# Designing a minibinder against an Alteromonas DUF302 protein

The target is a DUF302 domain-containing protein from an unclassified Alteromonas.

Target sequence: MATPTSQDQDTNSRSNGSRIPSHPSTVKCPAVFEQITIVDNAKLCQAFNKNSTAVMVYHSSSSPSELLAVYRAAHPSLHLHPAINDRNFLSSNDKSTRIIISPDSNGSQIDILVTSPQK

Starting binder: SSEKLKKFIKFFKEQYPGVDEKEIEVDFRWFGDSSGLLLLAARSIARYKRYPFDIDKFEKFLKKLA

The two are predicted to dock like this:
Amino acid sequence: MATPTSQDQDTNSRSNGSRIPSHPSTVKCPAVFEQITIVDNAKLCQAFNKNSTAVMVYHSSSSPSELLAVYRAAHPSLHLHPAINDRNFLSSNDKSTRIIISPDSNGSQIDILVTSPQK
Amino acid sequence: SSEKLKKFIKFFKEQYPGVDEKEIEVDFRWFGDSSGLLLLAARSIARYKRYPFDIDKFEKFLKKLA
């Protein structure tokens, strides 16, 4: 009787359900998150929702400048803000969409935040 | 608020004494100053800095600020 449940996943679903609201969940890297492009070489994708904000964080072996070029090409309506500490910030006018690109030892960390209006 | 952000940055530096306050301040501005967004900002910084991150400790502190 040592069979998995009817689910494909059994990590953190049974013993630590209370961790989901405060801890991002590891997910398979999607091609698109909240209409925002995820690069093909994305790894270590974690997603969660907190305070009406959908969040994706992932790692890429691509450099920060390469990822900046990708996001500017894919989402030309986002505004590029001045770089600070070699980190880049892209946002929509109302800042409901925010993308942060940071150096990460062997590539980049990408944080994507998409805030829904409060209902 | 500016005061909430200053207190949070002070707390962050207490957890990670070698961190550059100027670097932190910019990141928190980008994420926002609500307690949930400050928590997300702290986690993001800790992740790429490879800091050990105690999410419960940060949440407790942020509740005191509210």
């Amino acid at each position: 009787m040592a069979t998995p449940t009817s689910q494909d996943q059994d990590t953190n679903s049974r013993s630590n359900g209370s961790r989901i609201p405060s801890h991002p969940s590891t997910v398979k890297c999607p091609a698109v998150f909240e209409q925002i492009t995820i690069v093909d070489n994305a790894k270590l994708c974690q997603a969660f929702n907190k305070n009406s904000t959908a969040v994706m964080v992932y790692h890429s072996s691509s450099s920060p400048s390469e990822l900046l070029a990708v996001y500017r090409a894919a989402h030309p309506s986002l505004h590029l803000h001045p770089a600070i500490n070699d980190r880049n910030f892209l946002s929509s006018n109302d800042k409901s969409t925010r993308i942060i690109i940071s150096p990460d030892s062997n590539g980049s960390q990408i944080d994507i935040l998409v805030t829904s209006p409060q209902k | 608020s500016s005061e909430k952000l200053k207190k949070f940055i002070k707390f962050f530096k207490e957890q990670y004494p070698g961190v550059d306050e100027k670097e932190i301040e910019v990141d928190f501005r980008w994420f926002g100053d609500s307690s949930g967004l400050l928590l997300l900002a702290a986690r993001s910084i800790a992740r790429y800095k490879r800091y050990p991150f105690d999410i419960d400790k940060f949440e407790k502190f942020l509740k005191k600020l509210a």

Every structure and every effect on binding described here comes from computation, not experiment.

## Contacts spread across the binder's helices

The first candidate combines the binder replacements R29A, L37Q and E59D, and comes out about level with the starting design in the prediction. Position 29 has no lasting contact either way, and position 37 only grazes the target. On helix 4, the shorter D59 loses the salt bridge that E59 makes with target K50, which suggests that this bridge is dispensable. The starting sequence remains the working design.

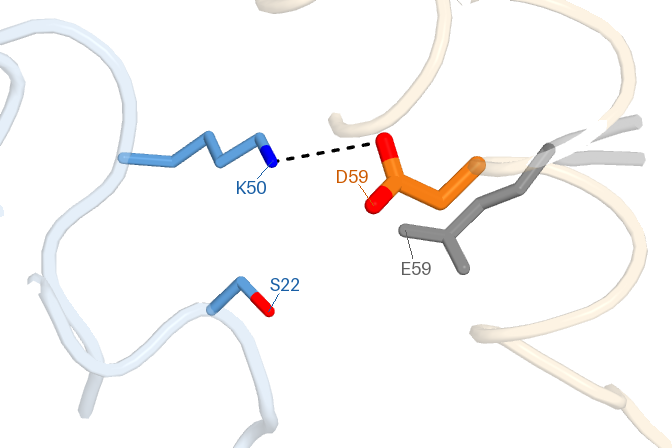
E59D near target S22 and K50, with the old side chain in gray, the new one in orange and target residues in blue. These views use one predicted model apiece and draw its polar contacts as dashes; some don't hold up in repeat predictions, and the text doesn't count them.

W30A with Y48A comes out behind in the prediction. Binder W30, on helix 2, lies against target I84, R87, F89 and I100, while Y48, on helix 3, rests on target R87, S102 and Q109. With both rings reduced to methyl groups, no reliable bound arrangement emerges. Lost packing is the likely cause, though either replacement could be responsible.

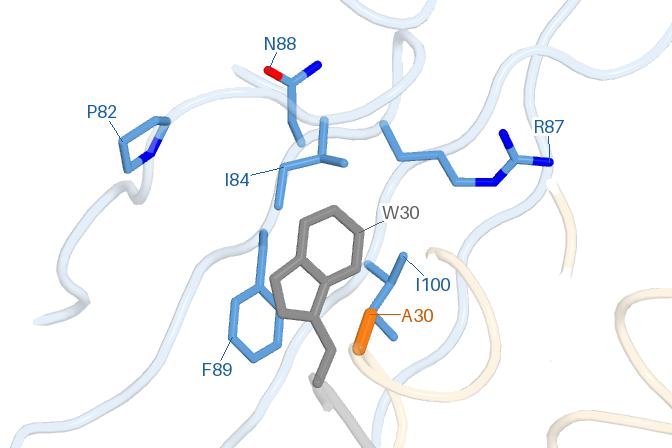
W30A beside target I84, R87, F89 and I100.

Next come D27Y, F31M and S44G, which together also fall behind. In the working design, D27 forms a salt bridge with target R87, F31 sits against target I100, D111 and L113, and S44 hydrogen-bonds to target Q109 and D111. The candidate cannot be placed on the target with confidence, and it does not tell us which change is at fault.

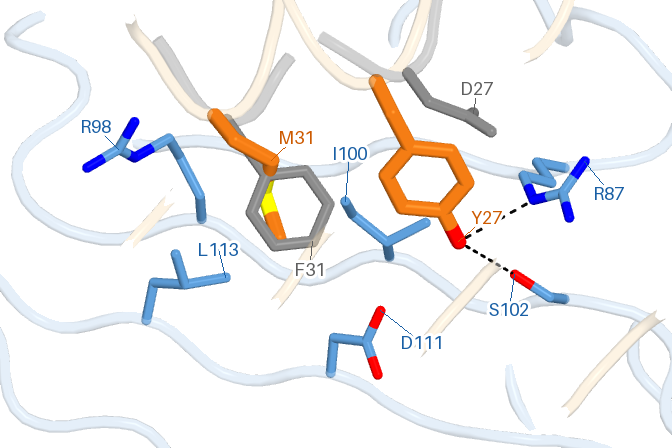
F31M and D27Y with target R87, R98, I100, D111 and L113.

## Position 47 and the target's strands

R47S leaves the prediction essentially unchanged and is not kept. Binder R47 reaches from helix 3 to hydrogen-bond with target Q46 and the backbone of L44, and lies along target V57 and Q109. Serine gives this up for a hydrogen bond to Q109. The binder shifts, bringing its L37 against target T53, and that adjustment may offset the loss.

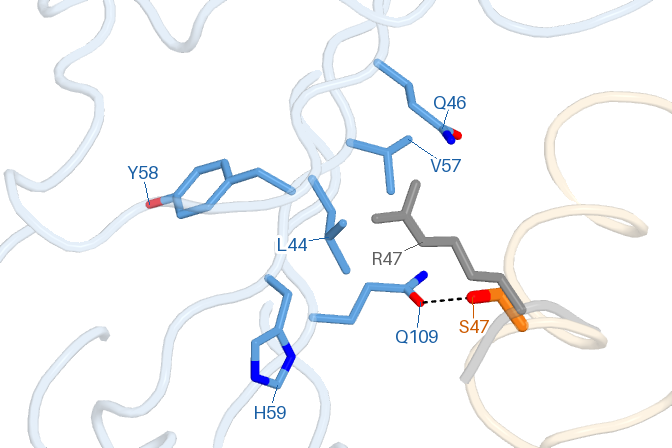
R47S among target L44, Q46, V57 and Q109.

With R47E, the candidate comes out behind and has no dependable binding pose. Glutamate cannot donate arginine's hydrogen bonds to target L44 and Q46. Serine loses those too, however, so the more plausible problem is the negative charge placed at this spot.

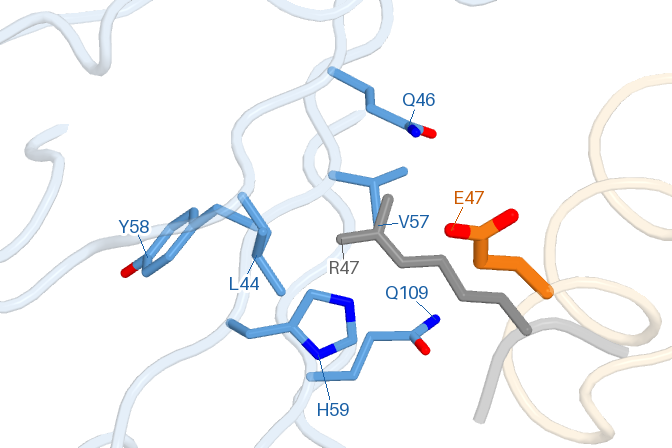
R47E facing target L44, Q46, V57 and Q109.

Pairing R47K with R50V puts the design behind in the prediction. Lysine keeps the positive charge at position 47, with fewer ways to hydrogen-bond. Binder R50, in the loop after helix 3, makes a salt bridge with target D104 and a hydrogen bond to S105, and valine can supply neither. The modelled placement becomes uncertain, perhaps because that pairing is gone, although lysine may contribute.

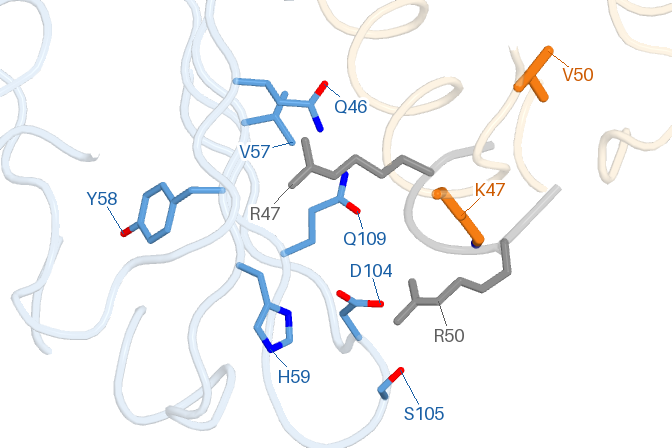
R47K and R50V with target Q46, V57, D104, S105 and Q109.

W30A and R47M together trail the working design, again without a convincing pose. Methionine could cover target V57 but cannot reproduce arginine's hydrogen bonds. Both candidates carrying W30A have now fallen behind, which casts suspicion on losing the binder's tryptophan and says little about methionine.

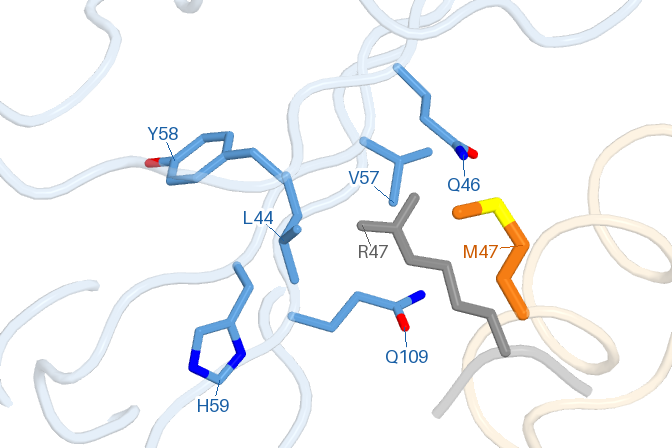
R47M near target L44, Q46, V57 and Q109.

## Helices 2 and 3 and the loop between them

The combination of W30F, L39S and L40P comes out behind. Phenylalanine offers a smaller ring to the target patch around I84 and F89. On helix 3, binder L39 only brushes target K50, while L40 rests on target F48. Proline at position 40 would remove a backbone hydrogen-bond donor and could distort the helix, one of several possible reasons why the complex is no longer well defined.

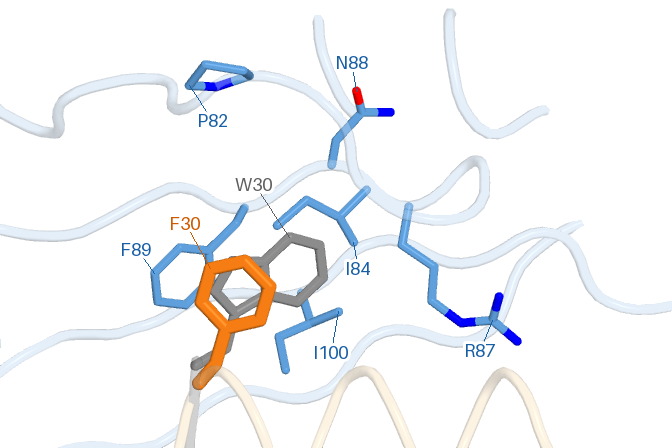
W30F beside target I84, R87, F89 and I100.

For F31M with L40K, the prediction is likewise behind the working design. Methionine replaces the ring that lies on target I100 and L113, and lysine brings a positive charge next to target F48, not far from K50. That could be an uncomfortable setting for lysine, but there is no trustworthy pose in which to check.

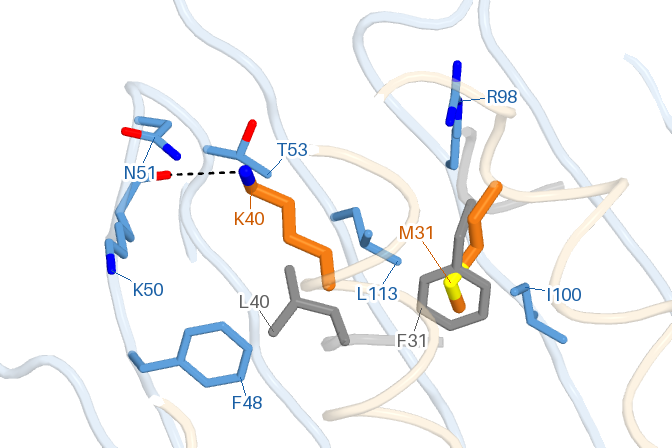
L40K and F31M with target F48, K50, I100 and L113.

L39N alone comes out behind. Binder L39 has so little contact with target K50 that the interface does not explain why the pose becomes unreliable. Leucine may instead support the binder's own fold, since asparagine is more polar and less suited to a helix. That would also fit the earlier candidate containing serine here.

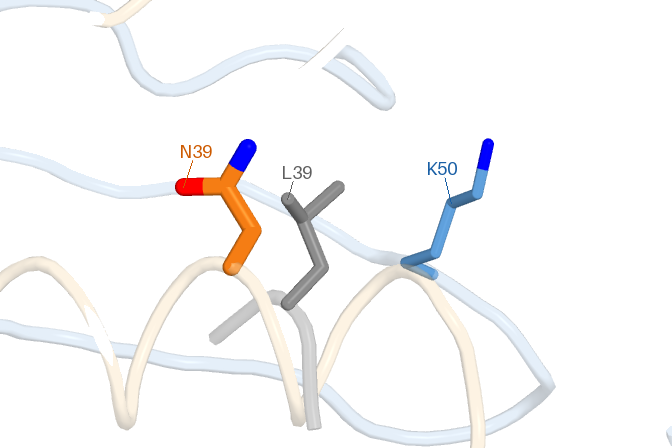
L39N next to target K50.

E23R and S34R leave the candidate behind in the prediction, with its position on the target unresolved. Binder E23 leans on target N85 from helix 2, and S34, in the following loop, just reaches target N51. Both replacements add positive charge toward a surface already carrying R87, R98 and K50, so repulsion is a reasonable guess.

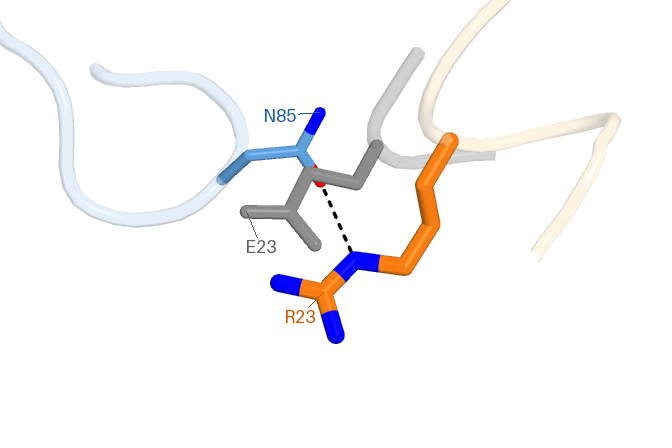
E23R next to target N85.

## Around target K50, H23 and the neighboring strands

G36E, L40A and E59Y together come out ahead in the prediction. Where binder G36 hardly meets the target, E36 lies against target F48 and K50 and hydrogen-bonds to N51. The small A40 gives up leucine's contact with F48 and lightly touches target V55 and L113. Y59 exchanges the salt bridge with K50 for packing on target H23.

The gain may come from glutamate taking over at F48 while alanine leaves more room, but the individual effects are not separated. It comes despite binder Y48 losing its hydrogen bond to target R87. All three replacements enter the working design.

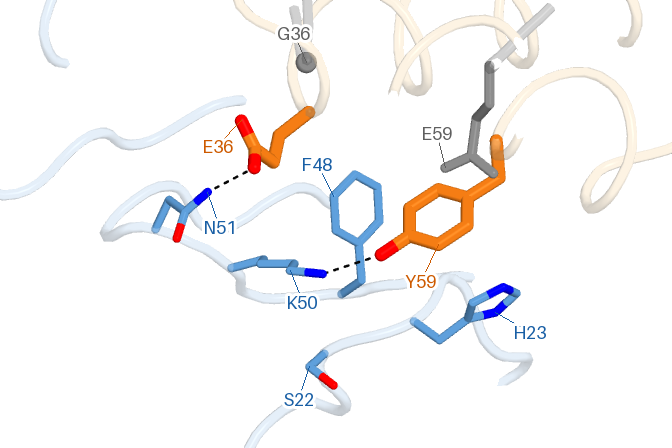
E59Y and G36E with target H23, F48, K50 and N51.

Changing that new residue with E36M sends the candidate behind. Methionine still lies against target K50, but loses both the packing on F48 and the hydrogen bond to N51. Length alone seems insufficient here: glutamate's polar tip suits the asparagine, and its charge may suit the nearby lysine.

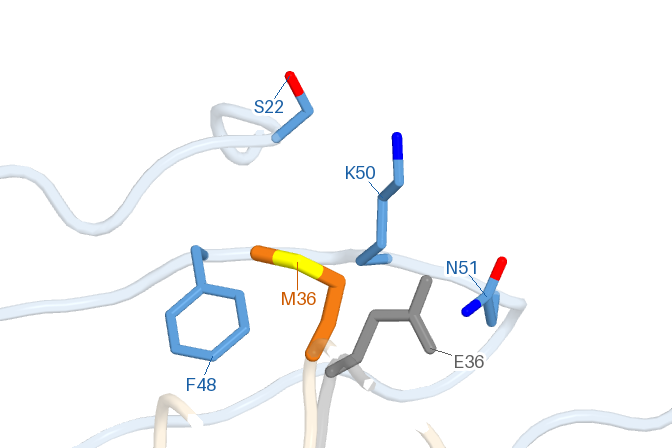
E36M among target S22, F48, K50 and N51.

V26L, F31W and I55V come out behind as a group. Binder L26 still meets target I84, W31 keeps the same partners as phenylalanine, and V55 on helix 4 touches target H23 as well as P24. Elsewhere, binder Y59 leaves H23 and binder R43 moves from target V57 to P24. The larger helix 2 residues find no new partners, but the contacts give no clear cause for the decline.

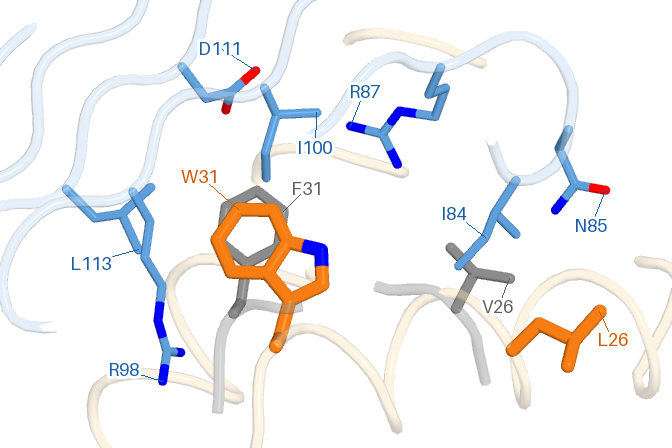
F31W and V26L with target I84, R98, I100, D111 and L113.

The prediction also puts D56R behind. Neither residue holds a consistent target contact from this spot on helix 4, so the effect appears indirect. Binder Y59 loses target H23, and binder W30 trades target I84 for H81. Reversing the charge may subtly change how the binder sits.

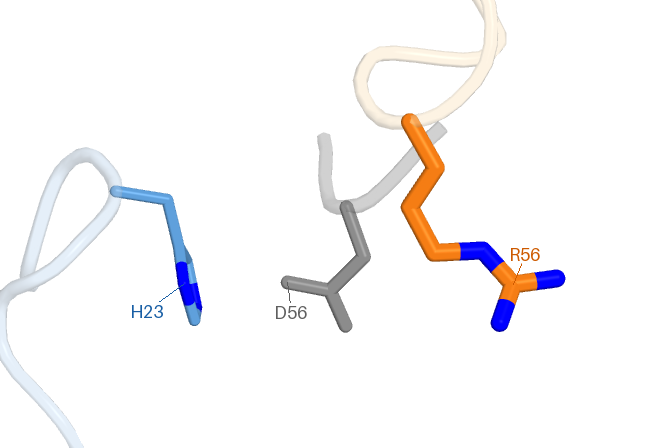
D56R near target H23.

With E36Q, R43S and S44T, the candidate comes out far behind and no credible pose remains. All three sit on helix 3. Glutamine removes the charge beside target K50, serine lacks the reach of R43 toward target V57, and threonine adds a methyl group where S44 bonds to target Q109 and D111. Crowding, lost charge or lost packing could each contribute.

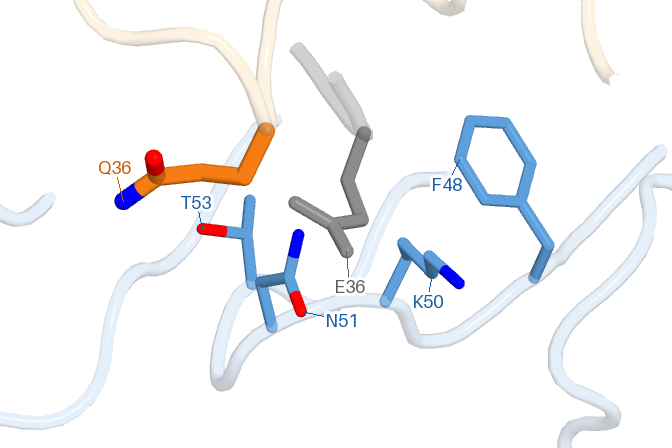
E36Q among target F48, K50, N51 and T53.

## Helix 2 and the region around target R87

E23D comes out ahead in the prediction. In the working design, binder E23 only skims target N85. Aspartate, shorter by one carbon, hydrogen-bonds to N85 and forms a salt bridge with target R87, while binder D20 also gains a hydrogen bond to N85. Since the charge is unchanged, better placement of the carboxylate is the likely benefit. D23 is carried forward.

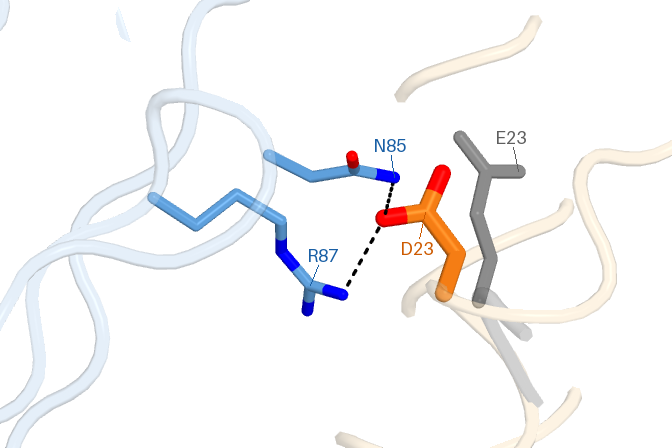
E23D with target N85 and R87.

On this background, F31M with S44G comes out far ahead. M31 gives up phenylalanine's contacts with target D111 and L113 and its backbone hydrogen bond to R98, settling against target F89, R98 and I100. G44 loses the serine hydroxyl but keeps the backbone hydrogen bond to target Q109. Binder L37 now packs against target R98 and L113, and binder L39 against target K50.

A flexible methionine and a residue with no side chain may let helix 3 sit closer, though neither can be credited alone. Both join the working design. The same pair fell behind earlier, on the starting sequence and alongside D27Y.

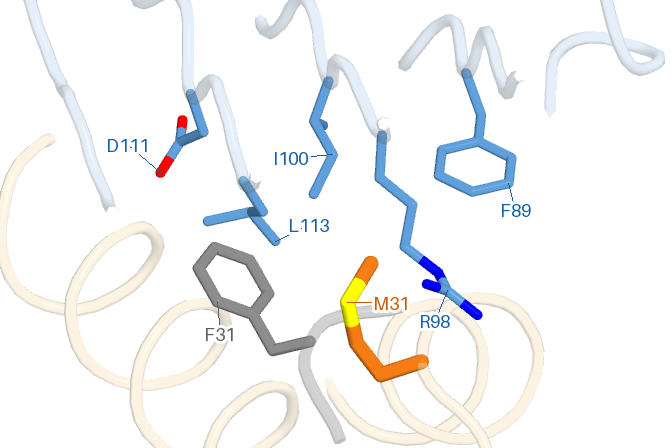
F31M among target F89, R98, I100, D111 and L113.

D27Y, now on its own, comes out far behind in the prediction. Tyrosine finds target I100 but forfeits aspartate's salt bridge with target R87. Binder M31 loses target F89 and R98, and binder L37 loses target L113. The ring seems to cost both a charge pair and the neighboring fit, which could also explain the earlier result for D27Y, F31M and S44G. D27 stays.

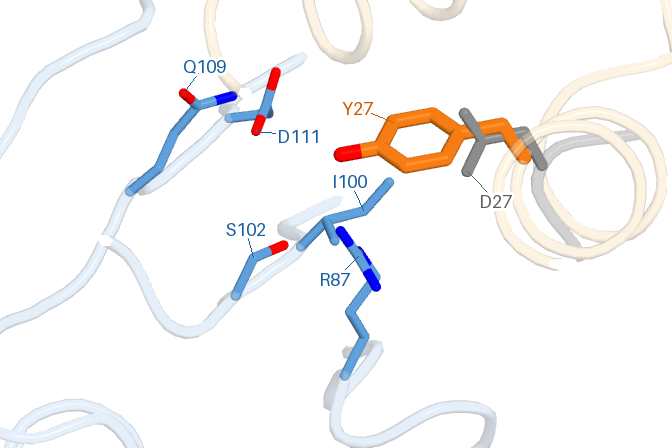
D27Y with target R87, I100, S102, Q109 and D111.

## What this target wants from a binder

The best design carries E23D, F31M, G36E, L40A, S44G and E59Y. It comes out far ahead of the start in the prediction, with a confidently modelled interface.

Final binder: SSEKLKKFIKFFKEQYPGVDEKDIEVDFRWMGDSSELLLAAARGIARYKRYPFDIDKFYKFLKKLA

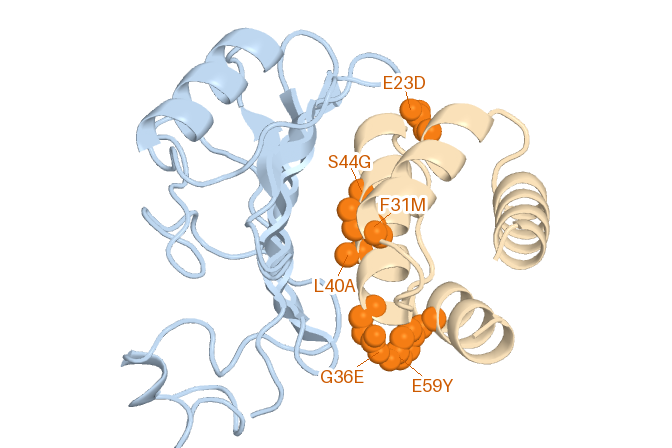
The whole final complex, with the target in pale blue, the binder in pale orange and side chains that differ from the start as orange spheres.

On helix 2, the predictions favor aspartates at binder positions 23 and 27, both paired with target R87. Beside them, W30 and M31 cover the largely hydrophobic patch formed by target I84, F89 and I100. Every candidate replacing W30 falls behind, though each carries other changes too.

On helix 3, they favor glutamate at position 36, by target K50 and N51, and leucine at 39. Small residues at 40 and 44 do well against the target's strands in the combinations tried. Binder R43 and R47 hydrogen-bond to target Q46, although serine is tolerated at 47. Binder Y48 packs by target S102 and Q109, and R50 pairs with target D104. On helix 4, I55 and D56 meet target H23, while Y59 ends up by target K50 and N51.

The clearest things to avoid, according to the predictions, are tyrosine at binder position 27, methionine at 36, asparagine at 39, glutamate at 47 and arginine at 56. Overall, they favor well-placed acidic side chains near target R87 and K50, hydrophobic cover over F89 and I100, and little bulk where helix 3 meets the strands.